The target is a tetratricopeptide repeat protein from Rhizobium.

Target sequence: MPEPRRKWDAAIWLHASIGDAQREDGDLIGALESFQQAAASSDGYANSFVQLGIGTCLYDLGRQEESTDPLLRAYMGEGEEIFEESNPEYLDHLRERKLIG

Starting nanobody, numbered sequentially along the chain: QVQLVESGGGLVQAGDSLRLSCAASGRTGSLRSVAWFRQAPGKEREFVAAILWSRGRTYYADSVRGRFTISKDNAKNTVNLRMNSLKSEDTAIYYCAARGGLFVIFVDEEFFYRYWGQGTQVTVSS

Predicted complex (target, then binder):
């Protein structure tokens, strides 16, 4: 299992947690903004979970081509397990483009 | 909103079995995992077991693996924790917790669980 919270900068953690909650409530635009704030915080751009937040929000907003890069970054950093219980279309999106196996 | 209500706690003797239930109501269609946590007096709350809502994969803390079984009853929207071979160190308040967020891989991290029951006391006497 990954080492979730003790490795995260407080600003990354704050913005990503807000984004996660906003997304859960159906506020995809707000969630995307929050995850982008997390990406802009410290080394948040390199955080696979921040990238998952960005990619899934873009995908669900209908901006599927923009979602490719952040979804791929999330996969490359944490593998298939980061997508557990998520919409299977996210991984299918990457598979259809032959970016993953 | 999701509401969680635990039941089934009580006083038992070492070696006994007990079954806890967690009834979920409200917008349960958005849930991604349900877990049990416990807190003994003077100790930090610790992860016990989790079940993924759709796939049903289960996870257990090392201290309970082989003795406890988490399961889900889809018809009743309940999650059960069957506790066998109870020990005095299992004495704690047991909390049901649920989450719907993206970071489901962190099954044992209480911070990611948005919804919590009030807890049910389990006391195991020698």
């Amino acid at each position: 299992m990954p080492e979730p919270r003790r490795k995260w900068d407080a600003a990354i953690w704050l913005h990503a947690s807000i984004g996660d909650a906003q997304r859960e409530d159906g506020d995809l635009i707000g969630a995307l903004e929050s995850f982008q704030q997390a990406a802009a915080s410290s080394d948040g751009y390199a955080n696979s979970f921040v990238q998952l937040g960005i990619g899934t929000c873009l995908y669900d907003l209908g901006r599927q081509e923009e979602s490719t890069d952040p979804l791929l970054r999330a996969y490359m950093g944490e593998g298939e397990e980061i997508f557990e219980e998520s919409n299977p279309e996210y991984l299918d999106h990457l598979r259809e483009r032959k970016l993953i196996g | 909103q999701v509401q969680l209500v635990e039941s089934g706690g009580g006083l038992v003797q070492a070696g006994d079995s007990l079954r806890l239930s967690c009834a979920a109501s409200g917008r349960t269609g958005s849930l991604r995992s349900v877990a049990w946590f416990r807190q003994a007096p003077g100790k930090e709350r610790e992860f016990v077991a989790a079940i993924l809502w759709s796939r049903g994969r289960t996870y257990y803390a090392d201290s309970v693996r082989g003795r406890f079984t988490i399961s889900k009853d889809n018809a009743k929207n309940t999650v059960n924790l069957r506790m066998n071979s109870l020990k005095s160190e299992d004495t704690a308040i047991y909390y049901c917790a649920a989450r719907g967020g993206l970071f489901v891989i962190f099954v044992d991290e209480e911070f990611f669980y948005r919804y919590w029951g009030q807890g049910t006391q389990v006391t195991v006497s020698s």

All structures and changes in binding described here are computed, not measured.

When introduced into this binder, L52→I + R55→D is predicted to impair binding. In CDR2 of the starting design, our first reference, L52 packs against target E84 and E85, while R55 forms a salt bridge with E84 and a backbone hydrogen bond to E85. The variant has no reliable pose. An aspartate beside two glutamates may be repelled, but the isoleucine could also contribute.

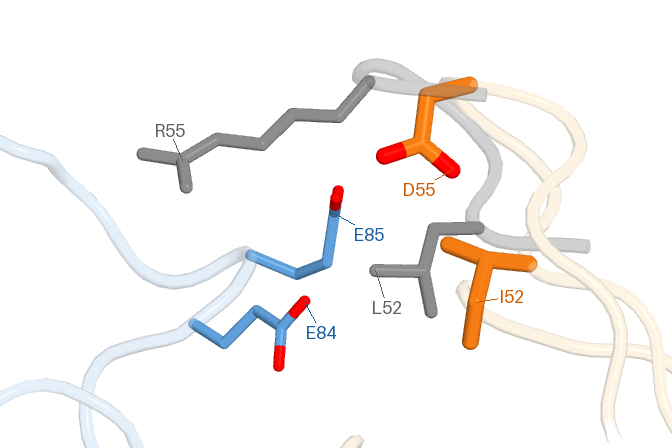
L52→I + R55→D beside target E84 and E85, with old side chains gray, new ones orange and target residues blue. Each close-up shows one of several predicted models, with close polar atoms joined by dashes; the text counts only contacts that most of the models share.

It seems from the prediction that the F106→Y variant binds about as strongly as the reference. This CDR3 ring stays against target F49 and trades P4 for R6, while binder D108 leaves target M1. The added hydroxyl brings no evident advantage.

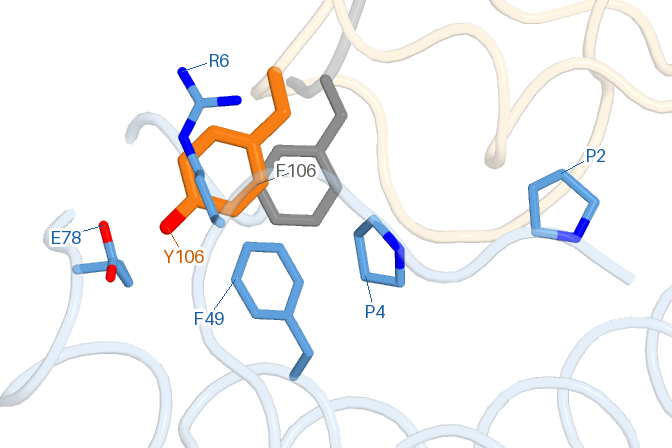
F106→Y with target P4, R6 and F49.

R55→N + L102→Q appears detrimental to predicted binding, and no dependable pose emerges. Besides removing the salt bridge at 55, it makes a greasy CDR3 side chain polar. Binder L102 normally packs against the target's R23, L52 and T56, with a backbone hydrogen bond to D20. Glutamine may suit that site poorly, though the two effects cannot be separated.

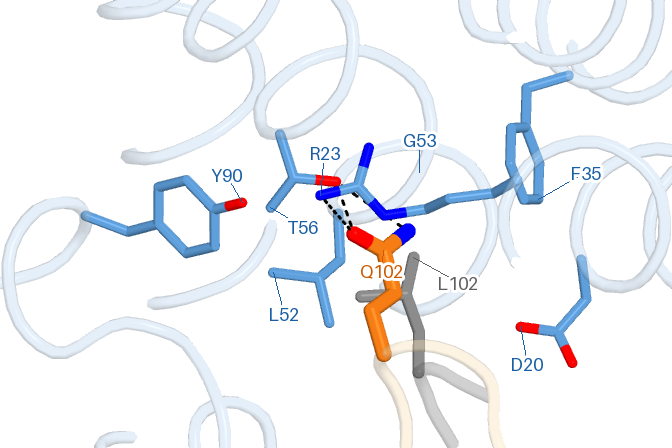
L102→Q among target D20, R23, L52 and T56.

In the R55→S variant, predicted recognition of the target is better. Serine gives up the salt bridge to target E84, keeps the backbone hydrogen bond to E85 and adds another hydrogen bond to that residue. Binder D108 loses touch with target M1. A small side chain seems to fit here, and the positive charge is dispensable. This variant becomes the reference.

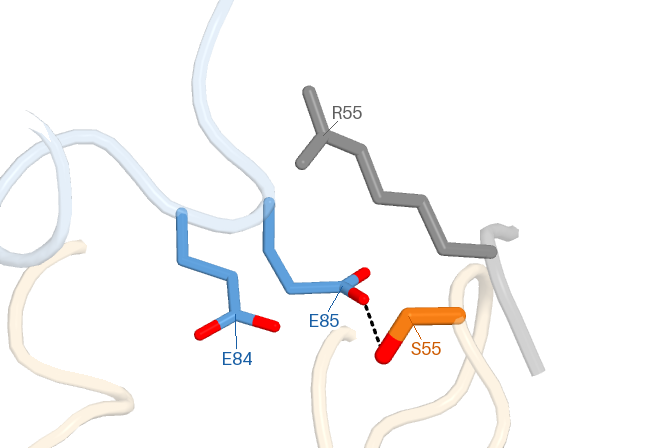
R55→S beside target E84 and E85.

With R32→M in place, the binder is predicted to match the reference. In CDR1, R32 hydrogen-bonds to the backbone of target E85 but lies near the like charge of target R23. Methionine simply packs on E85, so relief from repulsion may offset the lost bond. CDR3 contacts also show both gains and losses. R32 stays.

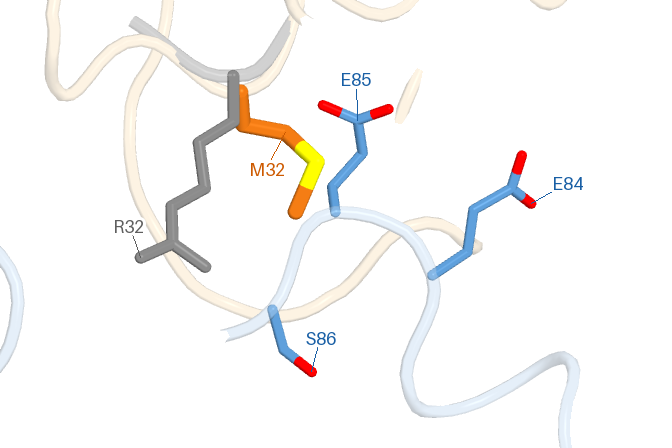
R32→M near target E84, E85 and S86.

Introducing L102→G is predicted to impair binding severely, leaving no credible pose. Glycine has no side chain to fill the space among target R23, L52 and T56, and its flexibility may unsettle the backbone bond to D20. This single mutation suggests that binder L102 is an anchor.

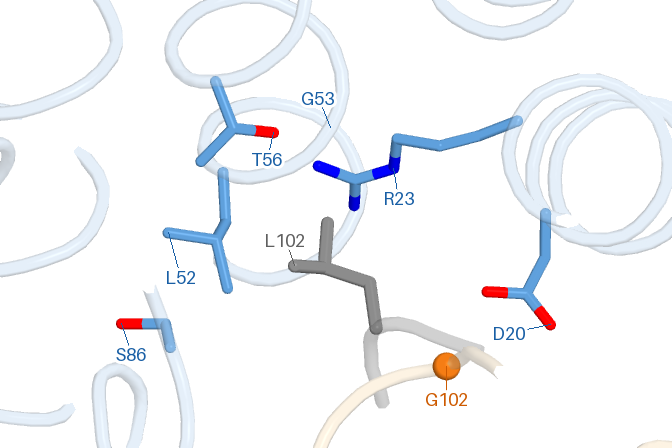
L102→G among target D20, R23, L52 and T56.

The L52→W + S54→D variant seems, as modelled, to bind less strongly than the reference. Tryptophan packs on target E85 but no longer on E84. Binder S54 had hydrogen-bonded to E85, including through the backbone, whereas aspartate makes no lasting contact. Charge repulsion is plausible, and so is a poor fit of the larger ring.

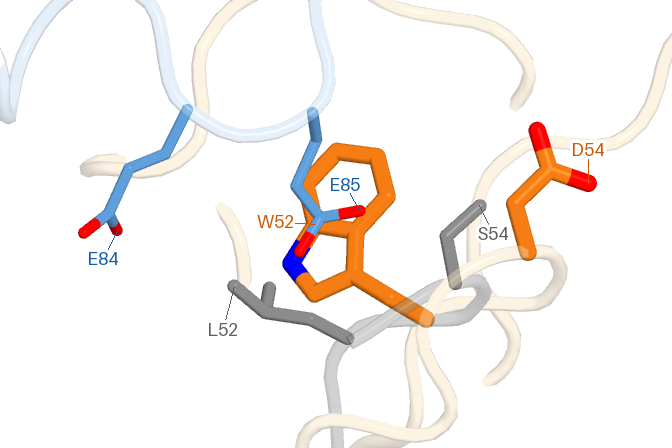
L52→W + S54→D beside target E84 and E85.

L52→R + F106→Y appears harmful to predicted binding, despite new polar contacts. R52 keeps the packing on target E84 and E85 and adds a salt bridge to E84, while Y106 gains R6 and a hydrogen bond to W8. However, binder S54 loses a hydrogen bond to target E85, and binder Y59 leaves M1. Since F106→Y alone was neutral earlier, suspicion falls on the arginine, which may disturb its CDR2 neighbors.

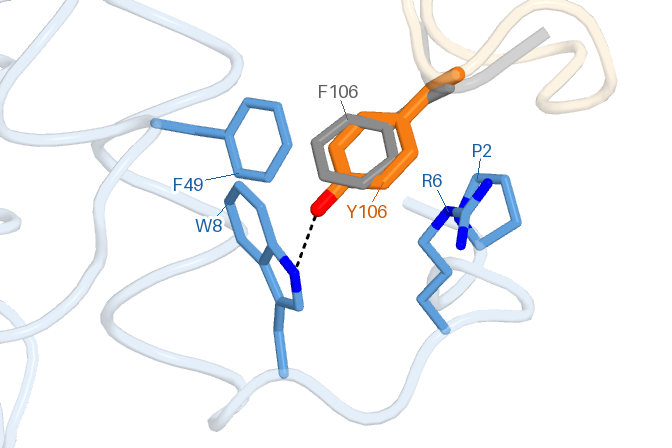
F106→Y with target R6, W8 and F49.

In the L52→I + G100→F variant, computed recognition is far poorer, and the pose cannot be assigned. G100, in CDR3, normally makes a backbone hydrogen bond to target E24, and a phenyl ring may crowd that approach. Yet both variants containing I52 lack a reliable pose, so its branching near the backbone is also suspect.

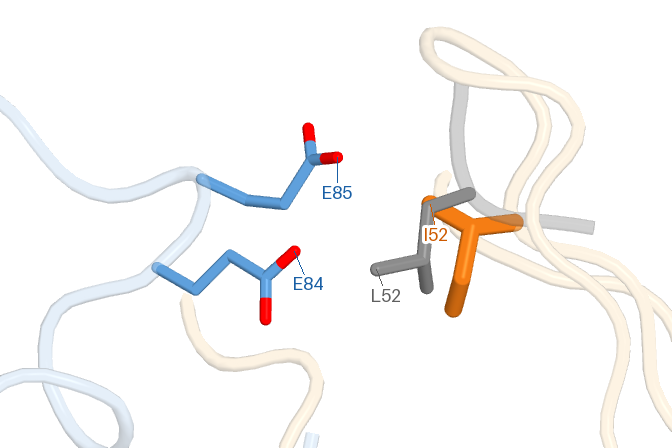
L52→I beside target E84 and E85.

With S54→R + F103→L in place, the binder is expected to outbind the reference, and the pose shifts. R54 keeps the backbone bond to target E85, packs against it, and hydrogen-bonds to N87 and the backbone of S86. In CDR3, L103 retains the phenylalanine's packing on target D20, F35 and F49, gives up the target's A16 and L52, and gains a backbone hydrogen bond to D20. Arginine's reach and a smaller hydrophobe at 103 may both help. Both are carried forward.

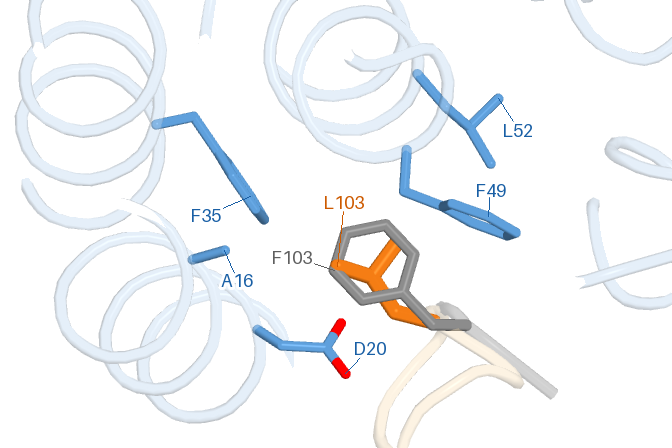
F103→L among target A16, D20, F35, F49 and L52.

When introduced alone, G100→R is predicted to weaken binding. Arginine might seem a natural partner for target E24, but it only packs there, without a salt bridge. The backbone hydrogen bonds from binder positions 100 and 101 to E24 both disappear. Glycine probably permits a close approach that a large side chain prevents.

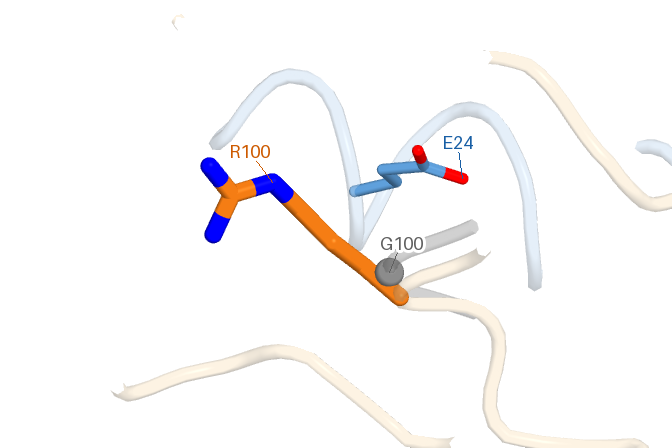
G100→R beside target E24.

It seems that the L31→I + D108→G variant has stronger predicted binding than the reference. Position 31, in CDR1, has no persistent target contact with either residue. In CDR3, D108 gives up a salt bridge to target R5, and glycine merely grazes M1. Binder R99 also loses its salt bridge to target D20, but binder I105 and F106 regain packing on target F49 and W8, respectively. The loop may settle better, although the contacts do not show which mutation is responsible. This is the new reference.

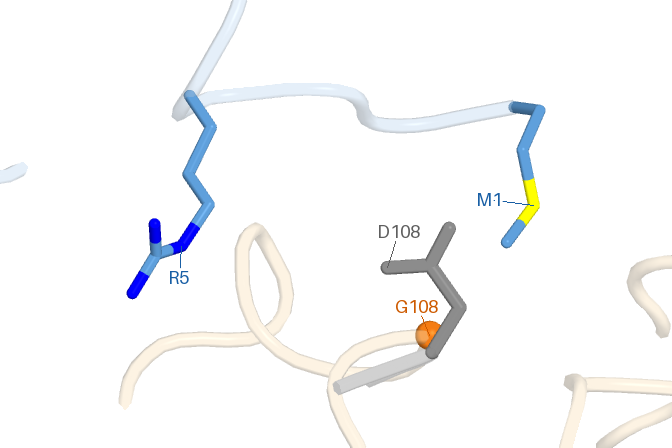
D108→G near target M1 and R5.

S55→A + V104→L appears beneficial to predicted binding. Alanine loses serine's extra hydrogen bond to target E85 but keeps the backbone bond and the packing on E84. In CDR3, V104 only brushed target P2 and F49, whereas the longer leucine packs on E84 and E85, whose side chains offer nonpolar stems. Binder R54 trades its bond to target S86 for a salt bridge with E85. Closer packing around these glutamates may explain the gain, and both mutations are kept.

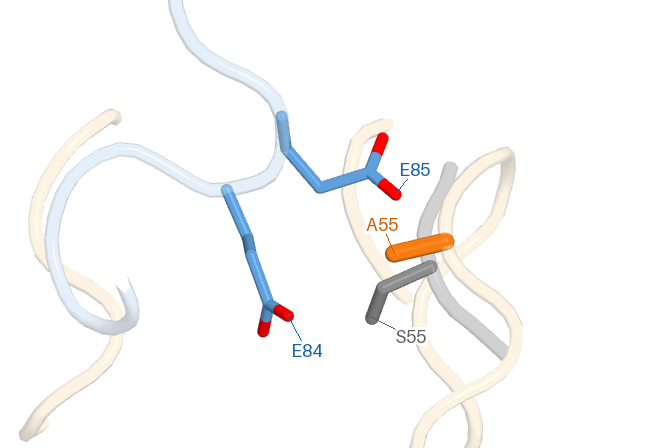
S55→A beside target E84 and E85.

In the I105→W variant, predicted recognition is much poorer. Binder I105 packs against target P2, P4, W8 and F49. Tryptophan keeps W8 and F49 and reaches W13, but loses both prolines, and binder F106 also leaves P4. The large ring probably disrupts the fit against the target's N-terminal segment.

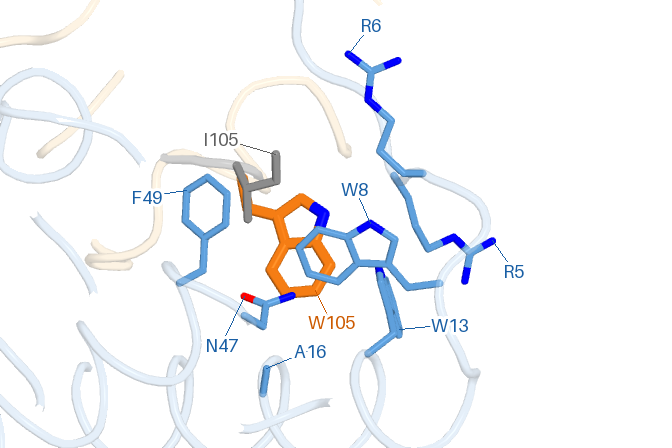
I105→W among target W8, W13 and F49.

With A55→Y + F106→L in place, the binder is predicted to fall far below the reference. Tyrosine makes the same contacts as alanine. Binder F106 had spread across target P4, W8, A16, S17 and D20, while leucine touches only W13 and D20. Binder F47, I105 and V107 also lose contacts with the target's N-terminal residues. Losing the broad aromatic face is a likely cause, though bulk at 55 may contribute.

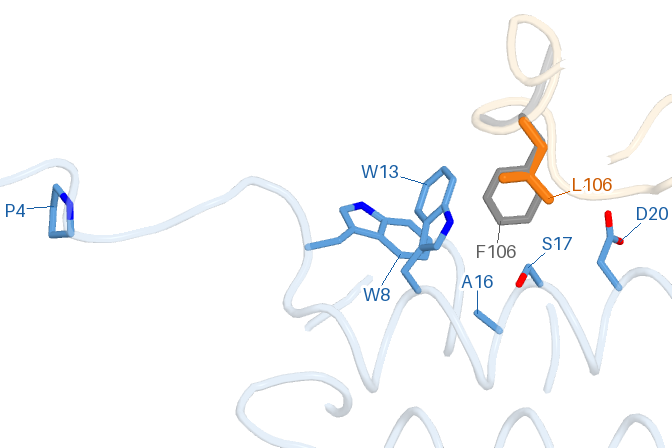
F106→L among target P4, W8, W13, A16, S17 and D20.

Introducing A55→H + L102→Y is predicted to impair binding greatly. Histidine gains a hydrogen bond to target E84 but loses the backbone bond to E85. Y102 keeps its hold on target D20, R23 and S86, exchanging T56 for Y90. Binder R32, L52 and W53 each lose a contact with target E84 or E85, suggesting that one or both rings push this region out of place.

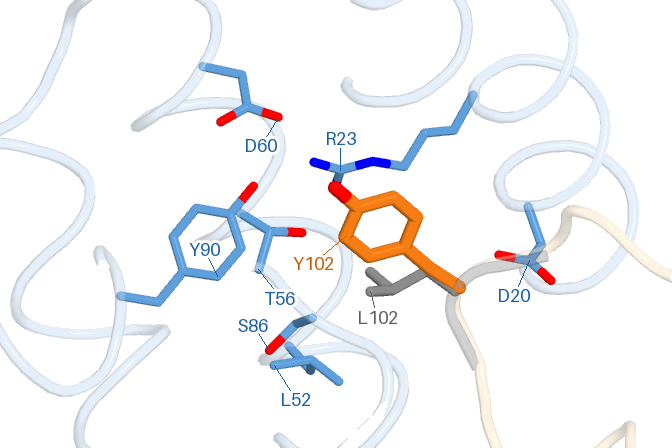
L102→Y among target D20, R23, T56, S86 and Y90.

The L103→F + I105→P variant seems, by prediction, to bind far less strongly than the reference. F103 keeps leucine's contacts and adds target W8 and A16, but P105 retains only F49, losing P2, P4 and W8. The salt bridge between binder R54 and target E85 also goes. Earlier references accommodated F103, so proline, which restricts the backbone, is the likelier cause, though it is not tested alone.

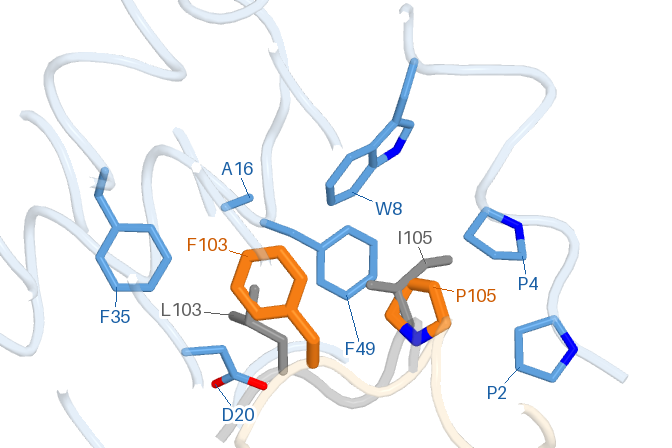
L103→F + I105→P among target P2, P4, W8, A16, D20, F35 and F49.

The best design carries L31→I + S54→R + R55→A + F103→L + V104→L + D108→G. Its modelled interface is confident, and its predicted binding is far better than that of the starting design.

Final sequence: QVQLVESGGGLVQAGDSLRLSCAASGRTGSIRSVAWFRQAPGKEREFVAAILWRAGRTYYADSVRGRFTISKDNAKNTVNLRMNSLKSEDTAIYYCAARGGLLLIFVGEEFFYRYWGQGTQVTVSS

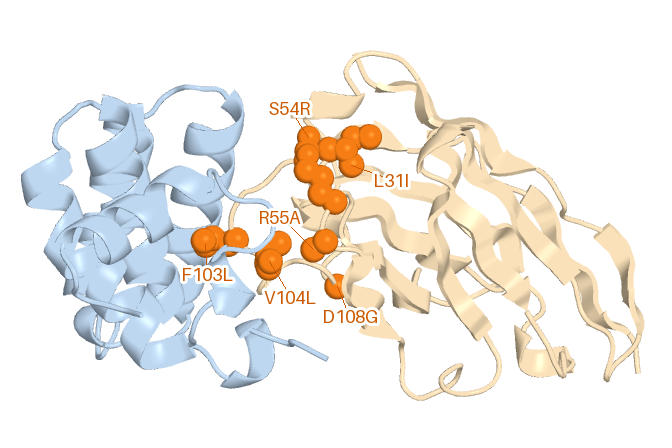
The final complex, with the target pale blue, the binder pale orange and side chains that differ from the start as orange spheres.

For this target, the predictions favor a hydrophobic CDR3 with closely fitted side chains. Binder L102 packs on target R23, T56 and S86, and L103 on F35 and F49, while both backbones bond to D20. Binder I105 and F106 cover the surface around target P4 and W8, where isoleucine and an aromatic ring, respectively, fare best. Target E24 is best approached with glycine at binder position 100, alongside binder R114, which pairs with E24 and D25.

Around target E84 and E85, the favored binder has leucines at 52 and 104, a small residue at 55, arginines at 54 and 57, and intact CDR2 backbone hydrogen bonds. Several of these preferences come from paired mutations and remain tentative.

The predictions argue most directly against removing the side chain at 102, or placing arginine at 100 or tryptophan at 105. Less certainly, they disfavor aspartate at 54 or 55, replacement of binder L52, rings at 55 or 102, proline at 105 and loss of the ring at 106. An extra salt bridge is no guarantee of better predicted binding, and preserving packing and backbone hydrogen bonds appears to matter more.